Changing a minibinder against a GmrSD domain protein

The surface this binder covers is a broad, largely hydrophobic stretch of helices, short strands and loops, bordered by polar groups and both ends of the target chain. It belongs to the GmrSD restriction endonucleases C-terminal domain-containing protein from Alistipes putredinis.

Target sequence: MEKLHSPSVTSIYNDLQIEHIYLNTPKNGSIPLEFLSEEEYYSYVYRLGNVTLIESMINQAVNNYNDLSTDQWFYDKQSEYGKSSVCLTKLLDSKFYIGVNTALNRFKNDFQYNFTGWNKSSVEARQKILLELVFDTWRINDLRLDRVK

The starting binder has 74 residues in three helices: MEDFREAFRRLLRAAKAVADRYRSGEIDDEEAREKAREILREMVDLLESAGPDGEEVDRHIFKYIDEYAAKLQR

All structures here are generated by computer, and the effects on binding are predicted from them, not measured. Each candidate makes changes to the binder and is compared with the reference, the best design up to that point.

1. What happens on changing leucine 47 to phenylalanine and isoleucine 65 to glutamine? Result: Predicted affinity decreases sharply. In the reference, binder Leu47 in helix 2 meets target Leu48 and Leu131, while binder Ile65 in helix 3 rests against target Leu130, Leu133 and Val134. A polar amide probably suits that greasy patch poorly, but the candidate cannot be placed reliably, so the cause is uncertain.

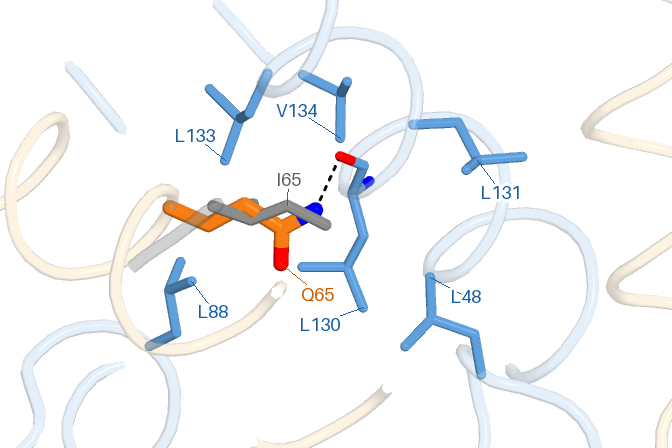
Isoleucine 65 (gray) to glutamine (orange), with target residues including Leu130, Leu133 and Val134 in blue. The close-ups each come from a single predicted structure, whose polar contacts are dashed; the description keeps to bonds found in a majority of the models.

2. How does the binder respond to lysine 16 to arginine, arginine 33 to lysine and phenylalanine 62 to tryptophan? Result: It is predicted to bind much more weakly. No dependable bound arrangement emerges. Binder Phe62 in helix 3 sat among target Thr52, Leu53, Val86 and Leu88, where tryptophan may be too large, though the charge-preserving changes could also matter.

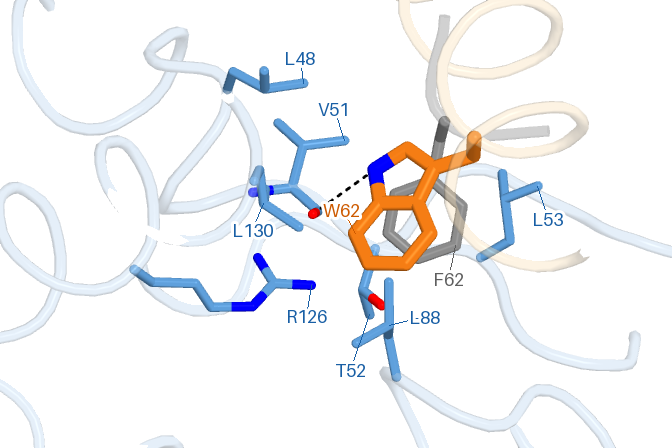
Phenylalanine 62 to tryptophan, with target Thr52, Leu53 and Leu88.

3. What does alanine 19 to methionine do in helix 1? Result: The modelled interface improves, and this candidate becomes the reference. Alanine reached only target Ile140, whereas methionine also reaches target Trp138, Arg139 and Leu145. Its long, flexible side chain appears to fill nonpolar space, outweighing losses such as the hydrogen bond from binder Tyr22 to the backbone of target Lys149.

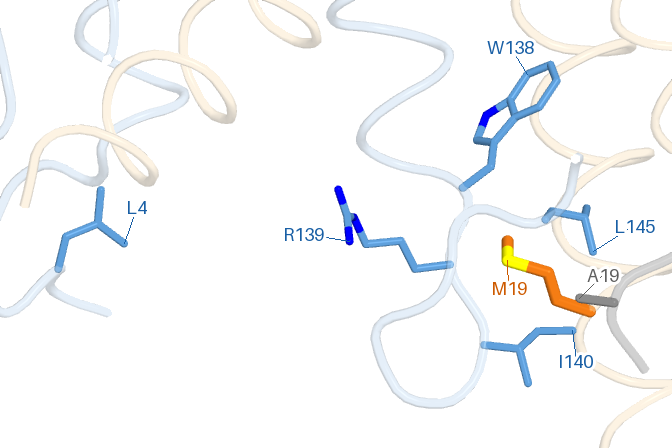
Alanine 19 to methionine, with target Trp138, Arg139, Ile140 and Leu145.

4. What follows from leucine 12 to phenylalanine with alanine 50 to leucine? Result: The pair is predicted to impair binding. Binder Phe12 in helix 1 leans on target Trp138, which leucine only grazed, but binder Ile39 loses that same partner. Binder loop position 50 stays marginal, so the added bulk may merely trade one contact for another.

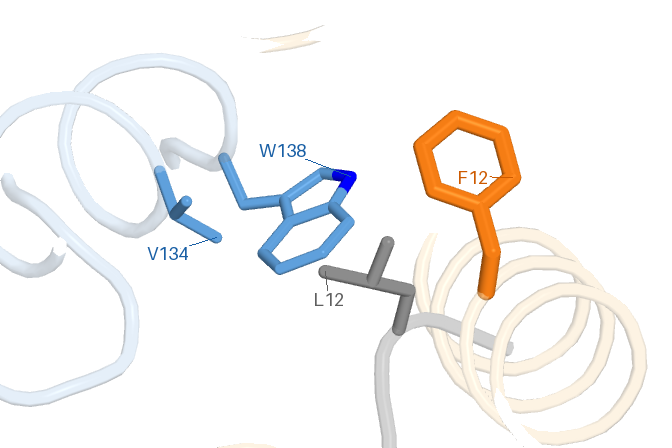
Leucine 12 to phenylalanine, with target Val134 and Trp138.

5. How do methionine 19 to leucine, alanine 36 to methionine and isoleucine 65 to leucine fare? Result: The modelled interface deteriorates greatly. Binder Met36 in helix 2 gains target Trp138, but binder Leu19 only brushes target Ile140, and binder Leu65 loses target Leu88. All remain hydrophobic, suggesting that reach and branching matter too.

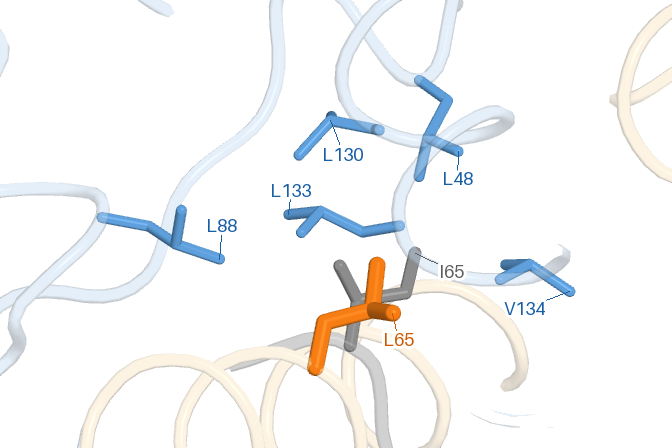
Isoleucine 65 to leucine, with target Leu88, Leu130, Leu133 and Val134.

6. What is the effect of leucine 40 to phenylalanine with aspartate 58 to phenylalanine? Result: Predicted affinity increases, and both changes are kept. Binder Phe40 in helix 2 retains target Phe135 and Trp138 and adds Asp146. In helix 3, binder Phe58 covers target Arg47 and Leu48 as well as Val51, the aspartate's only partner. Either ring may help by burying more surface.

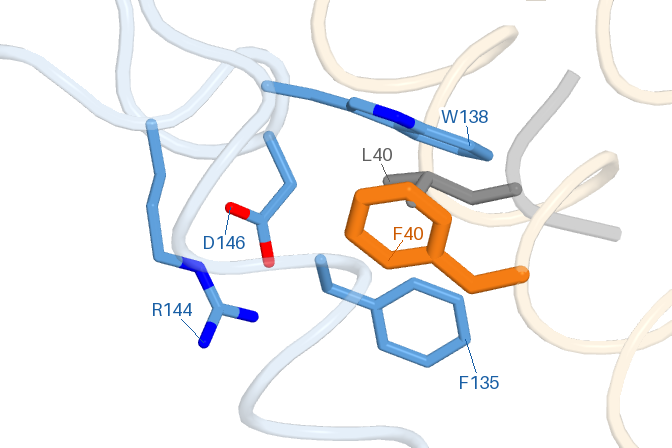
Leucine 40 to phenylalanine, with target Phe135, Trp138 and Asp146.

7. What about leucine 47 to alanine with phenylalanine 58 to tyrosine? Result: This candidate is predicted to bind far more weakly. Binder Ala47 no longer reaches target Leu131. Binder Tyr58 hydrogen bonds to the backbone of target Tyr46 but leaves target Arg47, and the whole binder shifts. Either the lost packing or the new hydroxyl could drive that movement.

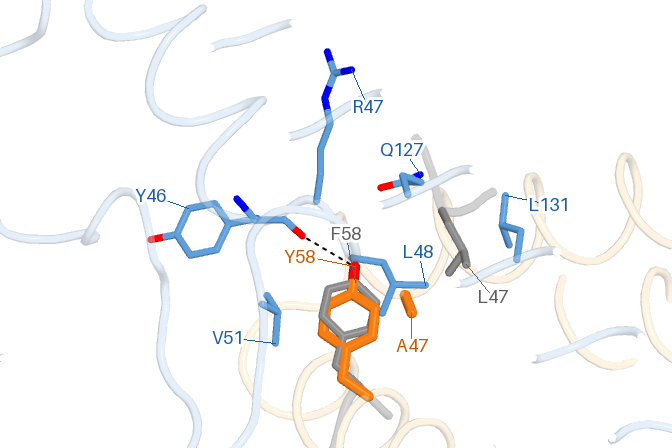
Phenylalanine 58 to tyrosine and leucine 47 to alanine, with target Tyr46, Leu48 and Leu131.

8. Where do valine 18 to phenylalanine and arginine 59 to isoleucine lead? Result: Predicted affinity decreases steeply. Binder Val18 in helix 1 lay against target Leu145, whereas phenylalanine finds no lasting partner. Binder Ile59 in helix 3 keeps target Ile18 and Leu53 but cannot make arginine's hydrogen bond to the backbone of target Leu16. This candidate cannot separate those losses.

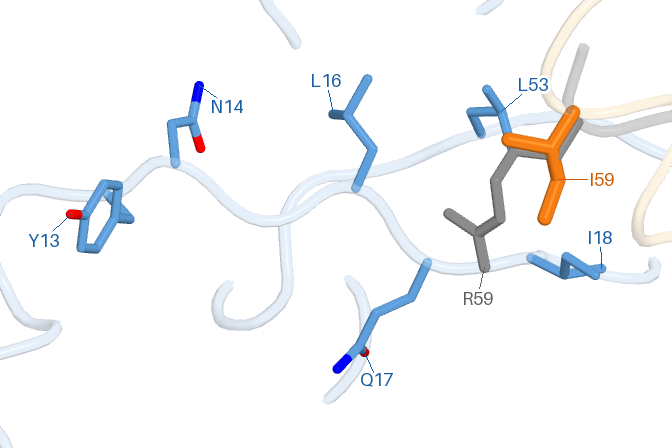
Arginine 59 to isoleucine, with target Leu16, Ile18 and Leu53.

9. What comes of valine 44 to threonine with phenylalanine 62 to leucine? Result: The changes are predicted to improve binding, and both enter the reference. Binder Thr44 in helix 2 meets target Leu131 as valine did. Binder Leu62 keeps target Thr52 and Leu53 while exchanging Val86 and Leu88 for Leu48 and Val51, perhaps fitting this strand more snugly than the ring.

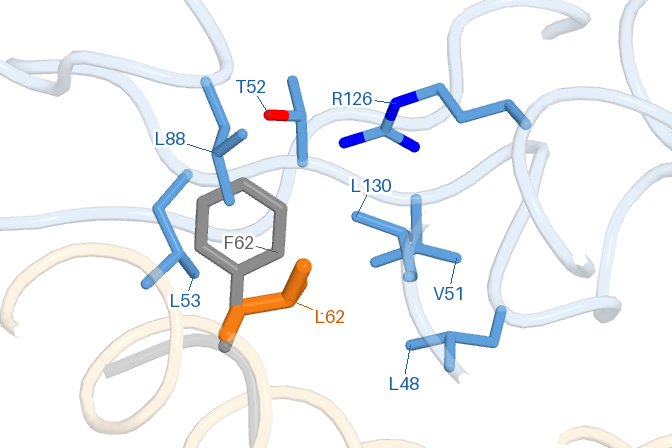
Phenylalanine 62 to leucine, with target Leu48, Val51, Thr52 and Leu53.

10. How does arginine 9 to tyrosine fare in helix 1? Result: Predicted affinity is about the same, so the reference stands. Arginine had no consistent partner and tyrosine only skims target Leu4, suggesting a position at the fringe of the interface.

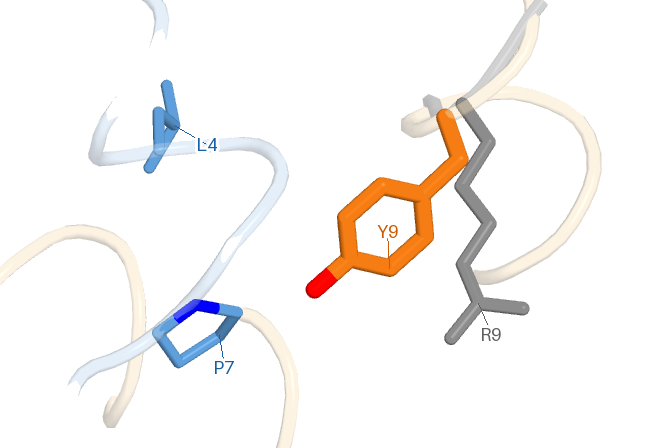
Arginine 9 to tyrosine, with target Leu4 and Pro7.

11. What happens with arginine 13 to proline, alanine 50 to tyrosine and glutamine 73 to tryptophan? Result: The modelled interface deteriorates severely. Binder Trp73, at the end of helix 3, keeps target Ala103 and Phe107 but loses Leu104, and binder Tyr50 stays peripheral. Proline lacks a backbone amide hydrogen and may distort helix 1, consistent with binder Leu12 leaving target Leu4 and His5.

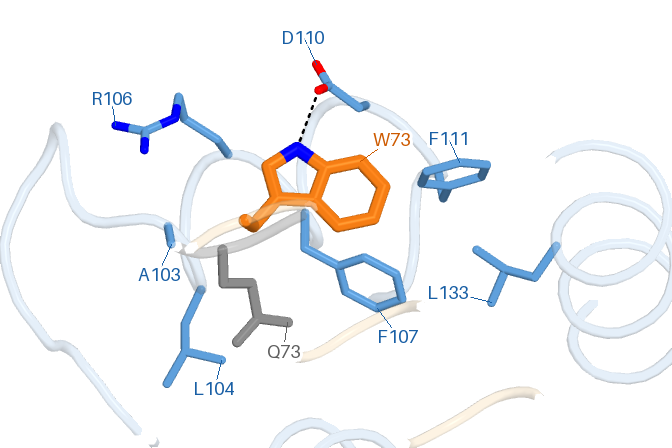
Glutamine 73 to tryptophan, with target Ala103, Leu104 and Phe107.

12. What does arginine 9 to tyrosine do alongside lysine 16 to histidine? Result: Predicted binding is essentially unchanged, and neither change is kept. Binder Tyr9 has no regular partner, while binder His16 in helix 1, unlike lysine, reaches target Trp138. Losses elsewhere, including the hydrogen bond between binder Tyr64 and target Thr137, may offset that gain.

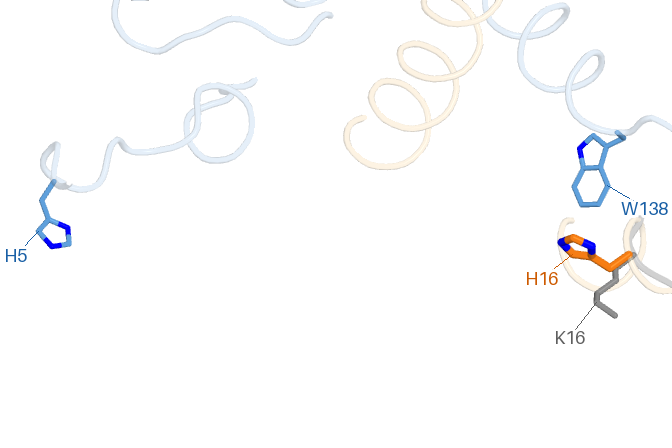
Lysine 16 to histidine, with target His5 and Trp138.

13. What follows from phenylalanine 8 to lysine with alanine 32 to glutamine? Result: Together they are predicted to impair binding greatly. These positions in helices 1 and 2 hardly meet the target before or after, so their contacts explain little. The binder shifts, possibly because polar replacements disturb its own packing.

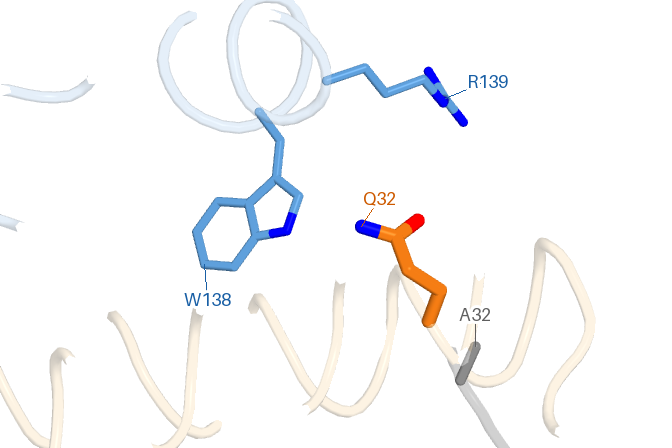
Alanine 32 to glutamine, with target Trp138 and Arg139 and the old binder overlaid on the new pose.

14. How do leucine 62 to phenylalanine, isoleucine 65 to leucine and glutamine 73 to leucine compare with the reference? Result: Predicted affinity decreases. Binder Phe62 returns to target Val86 and Leu88 at the expense of Leu48 and Val51, and binder Leu65 again loses target Leu88. Binder Leu73 trades target Ala103 for Cys87. Poorer packing midway along helix 3 is plausible, though no change is isolated.

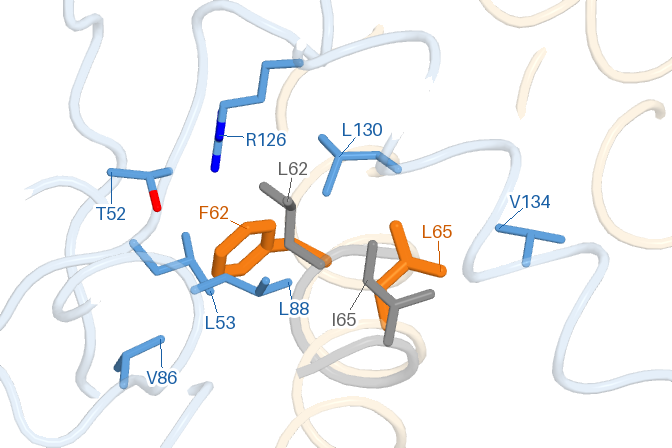
Leucine 62 to phenylalanine and isoleucine 65 to leucine, with target Leu53, Leu88 and Leu130.

15. What is the effect of arginine 33 to serine with arginine 59 to isoleucine? Result: Predicted affinity holds roughly level, and the reference stays. Binder Ser33 in helix 2 gives up target Asp146 and Arg147 but preserves the hydrogen bond to the backbone of target Val148. Binder Ile59 retains target Ile18 without the bond to Leu16. Neither arginine seems essential, which casts suspicion on binder Phe18 in candidate 8.

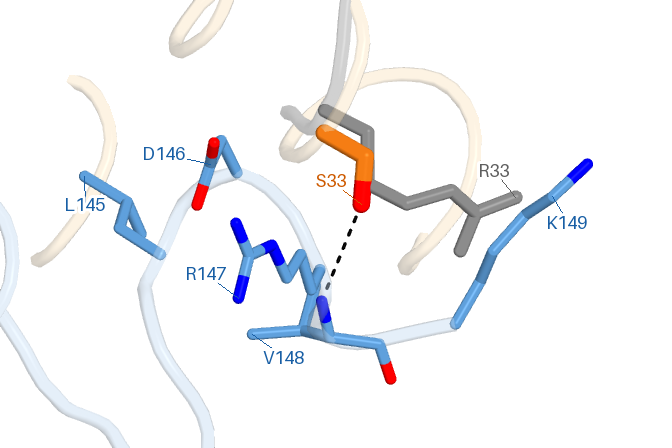
Arginine 33 to serine, with target Asp146, Arg147 and Val148.

16. What comes of alanine 32 to phenylalanine with aspartate 66 to leucine? Result: The candidate is predicted to bind much more weakly. Binder Phe32 gains packing against target Ile140, Leu145 and Val148. In helix 3, however, binder Leu66 cannot accept aspartate's hydrogen bonds from the backbone of target Cys87 and Leu88. Covering backbone amides without partnering them is probably costly.

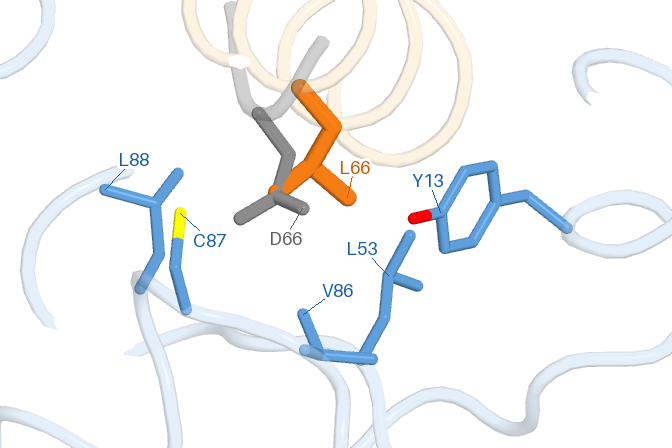
Aspartate 66 to leucine, with target Tyr13, Val86, Cys87 and Leu88.

17. Where do leucine 12 to alanine, lysine 16 to histidine and glutamine 73 to leucine lead? Result: This candidate is predicted to bind more tightly and becomes the reference. Binder Ala12 releases target Trp138, while binder His16 hydrogen bonds to it and lies against target Lys3 and His5. Alanine may make room for histidine, which brought no net gain in candidate 12. Binder Leu73 could also contribute, offering a nonpolar side chain to target Cys87, Leu104 and Phe107.

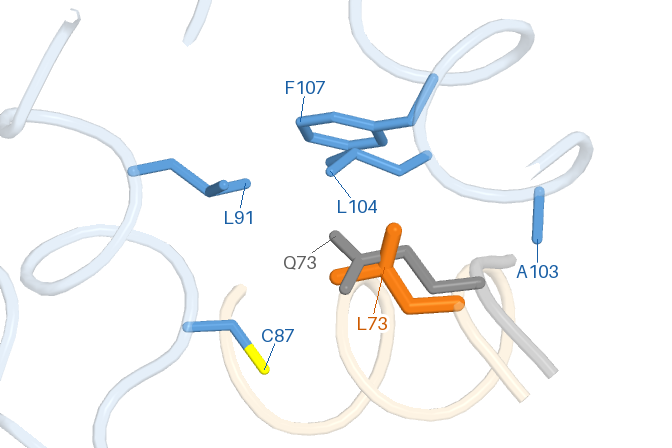
Glutamine 73 to leucine, with target Cys87, Leu104 and Phe107.

18. What about alanine 12 to glutamine with methionine 19 to asparagine? Result: The modelled interface deteriorates. Binder Gln12 leaves target Leu4 and His5, and binder Asn19 keeps target Ile140 and gains Met1 but loses Trp138 and Leu145. Asparagine seems too short and polar to replace methionine, and glutamine may crowd its neighbours.

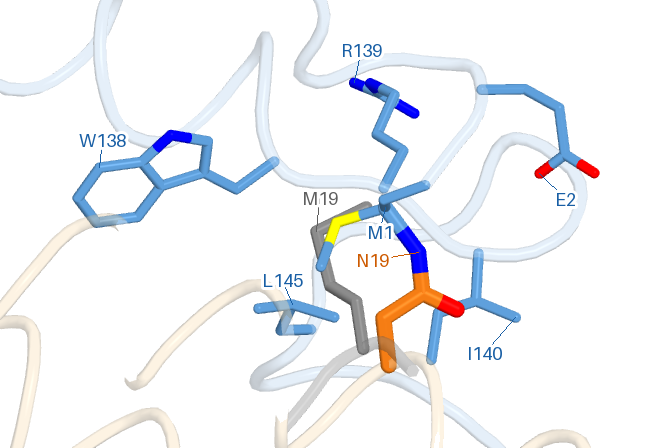
Methionine 19 to asparagine, with target Met1, Trp138, Ile140 and Leu145.

Candidate 17 is the best design overall and is predicted to bind far more tightly than the start. It also carries the changes from candidates 3, 6 and 9.

Final sequence: MEDFREAFRRLARAAHAVMDRYRSGEIDDEEAREKAREIFREMTDLLESAGPDGEEVFRHILKYIDEYAAKLLR

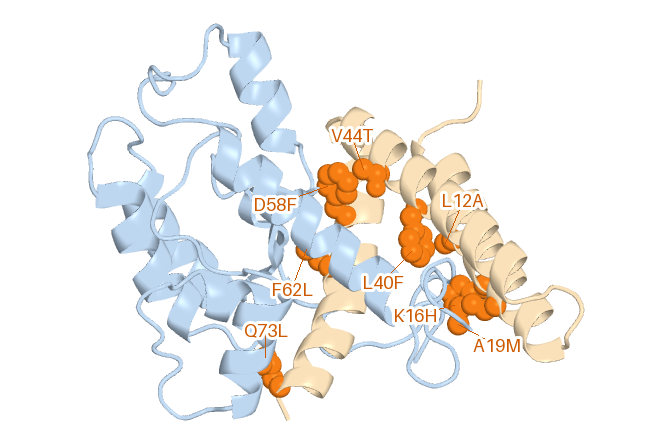
The final complex, with the target pale blue, the binder pale orange and side chains that differ from the start as orange spheres.

The predictions favor hydrophobic side chains of the right shape along binder helix 3: phenylalanine at 58 and leucine at 62 against target Leu48 and Val51, isoleucine at 65 spanning target Leu88 and Leu130, and leucine at 73 beside target Phe107. Among them, binder Asp66 supplies a polar partner for the target backbone.

Around target Trp138 and Leu145, the clearest preference is methionine at binder position 19. The predictions also favor binder Phe40, a compact Val18, and His16 paired with a small Ala12, with binder Leu47 reaching target Leu131. Apart from methionine 19, these preferences rest on combined changes.

The models argue against polar side chains at binder positions 19 and 65, large rings at 18 and 62, a nonpolar residue at 66, and proline within helix 1. Added bulk at the binder's fringe, at 9 or 50, shows no predicted benefit.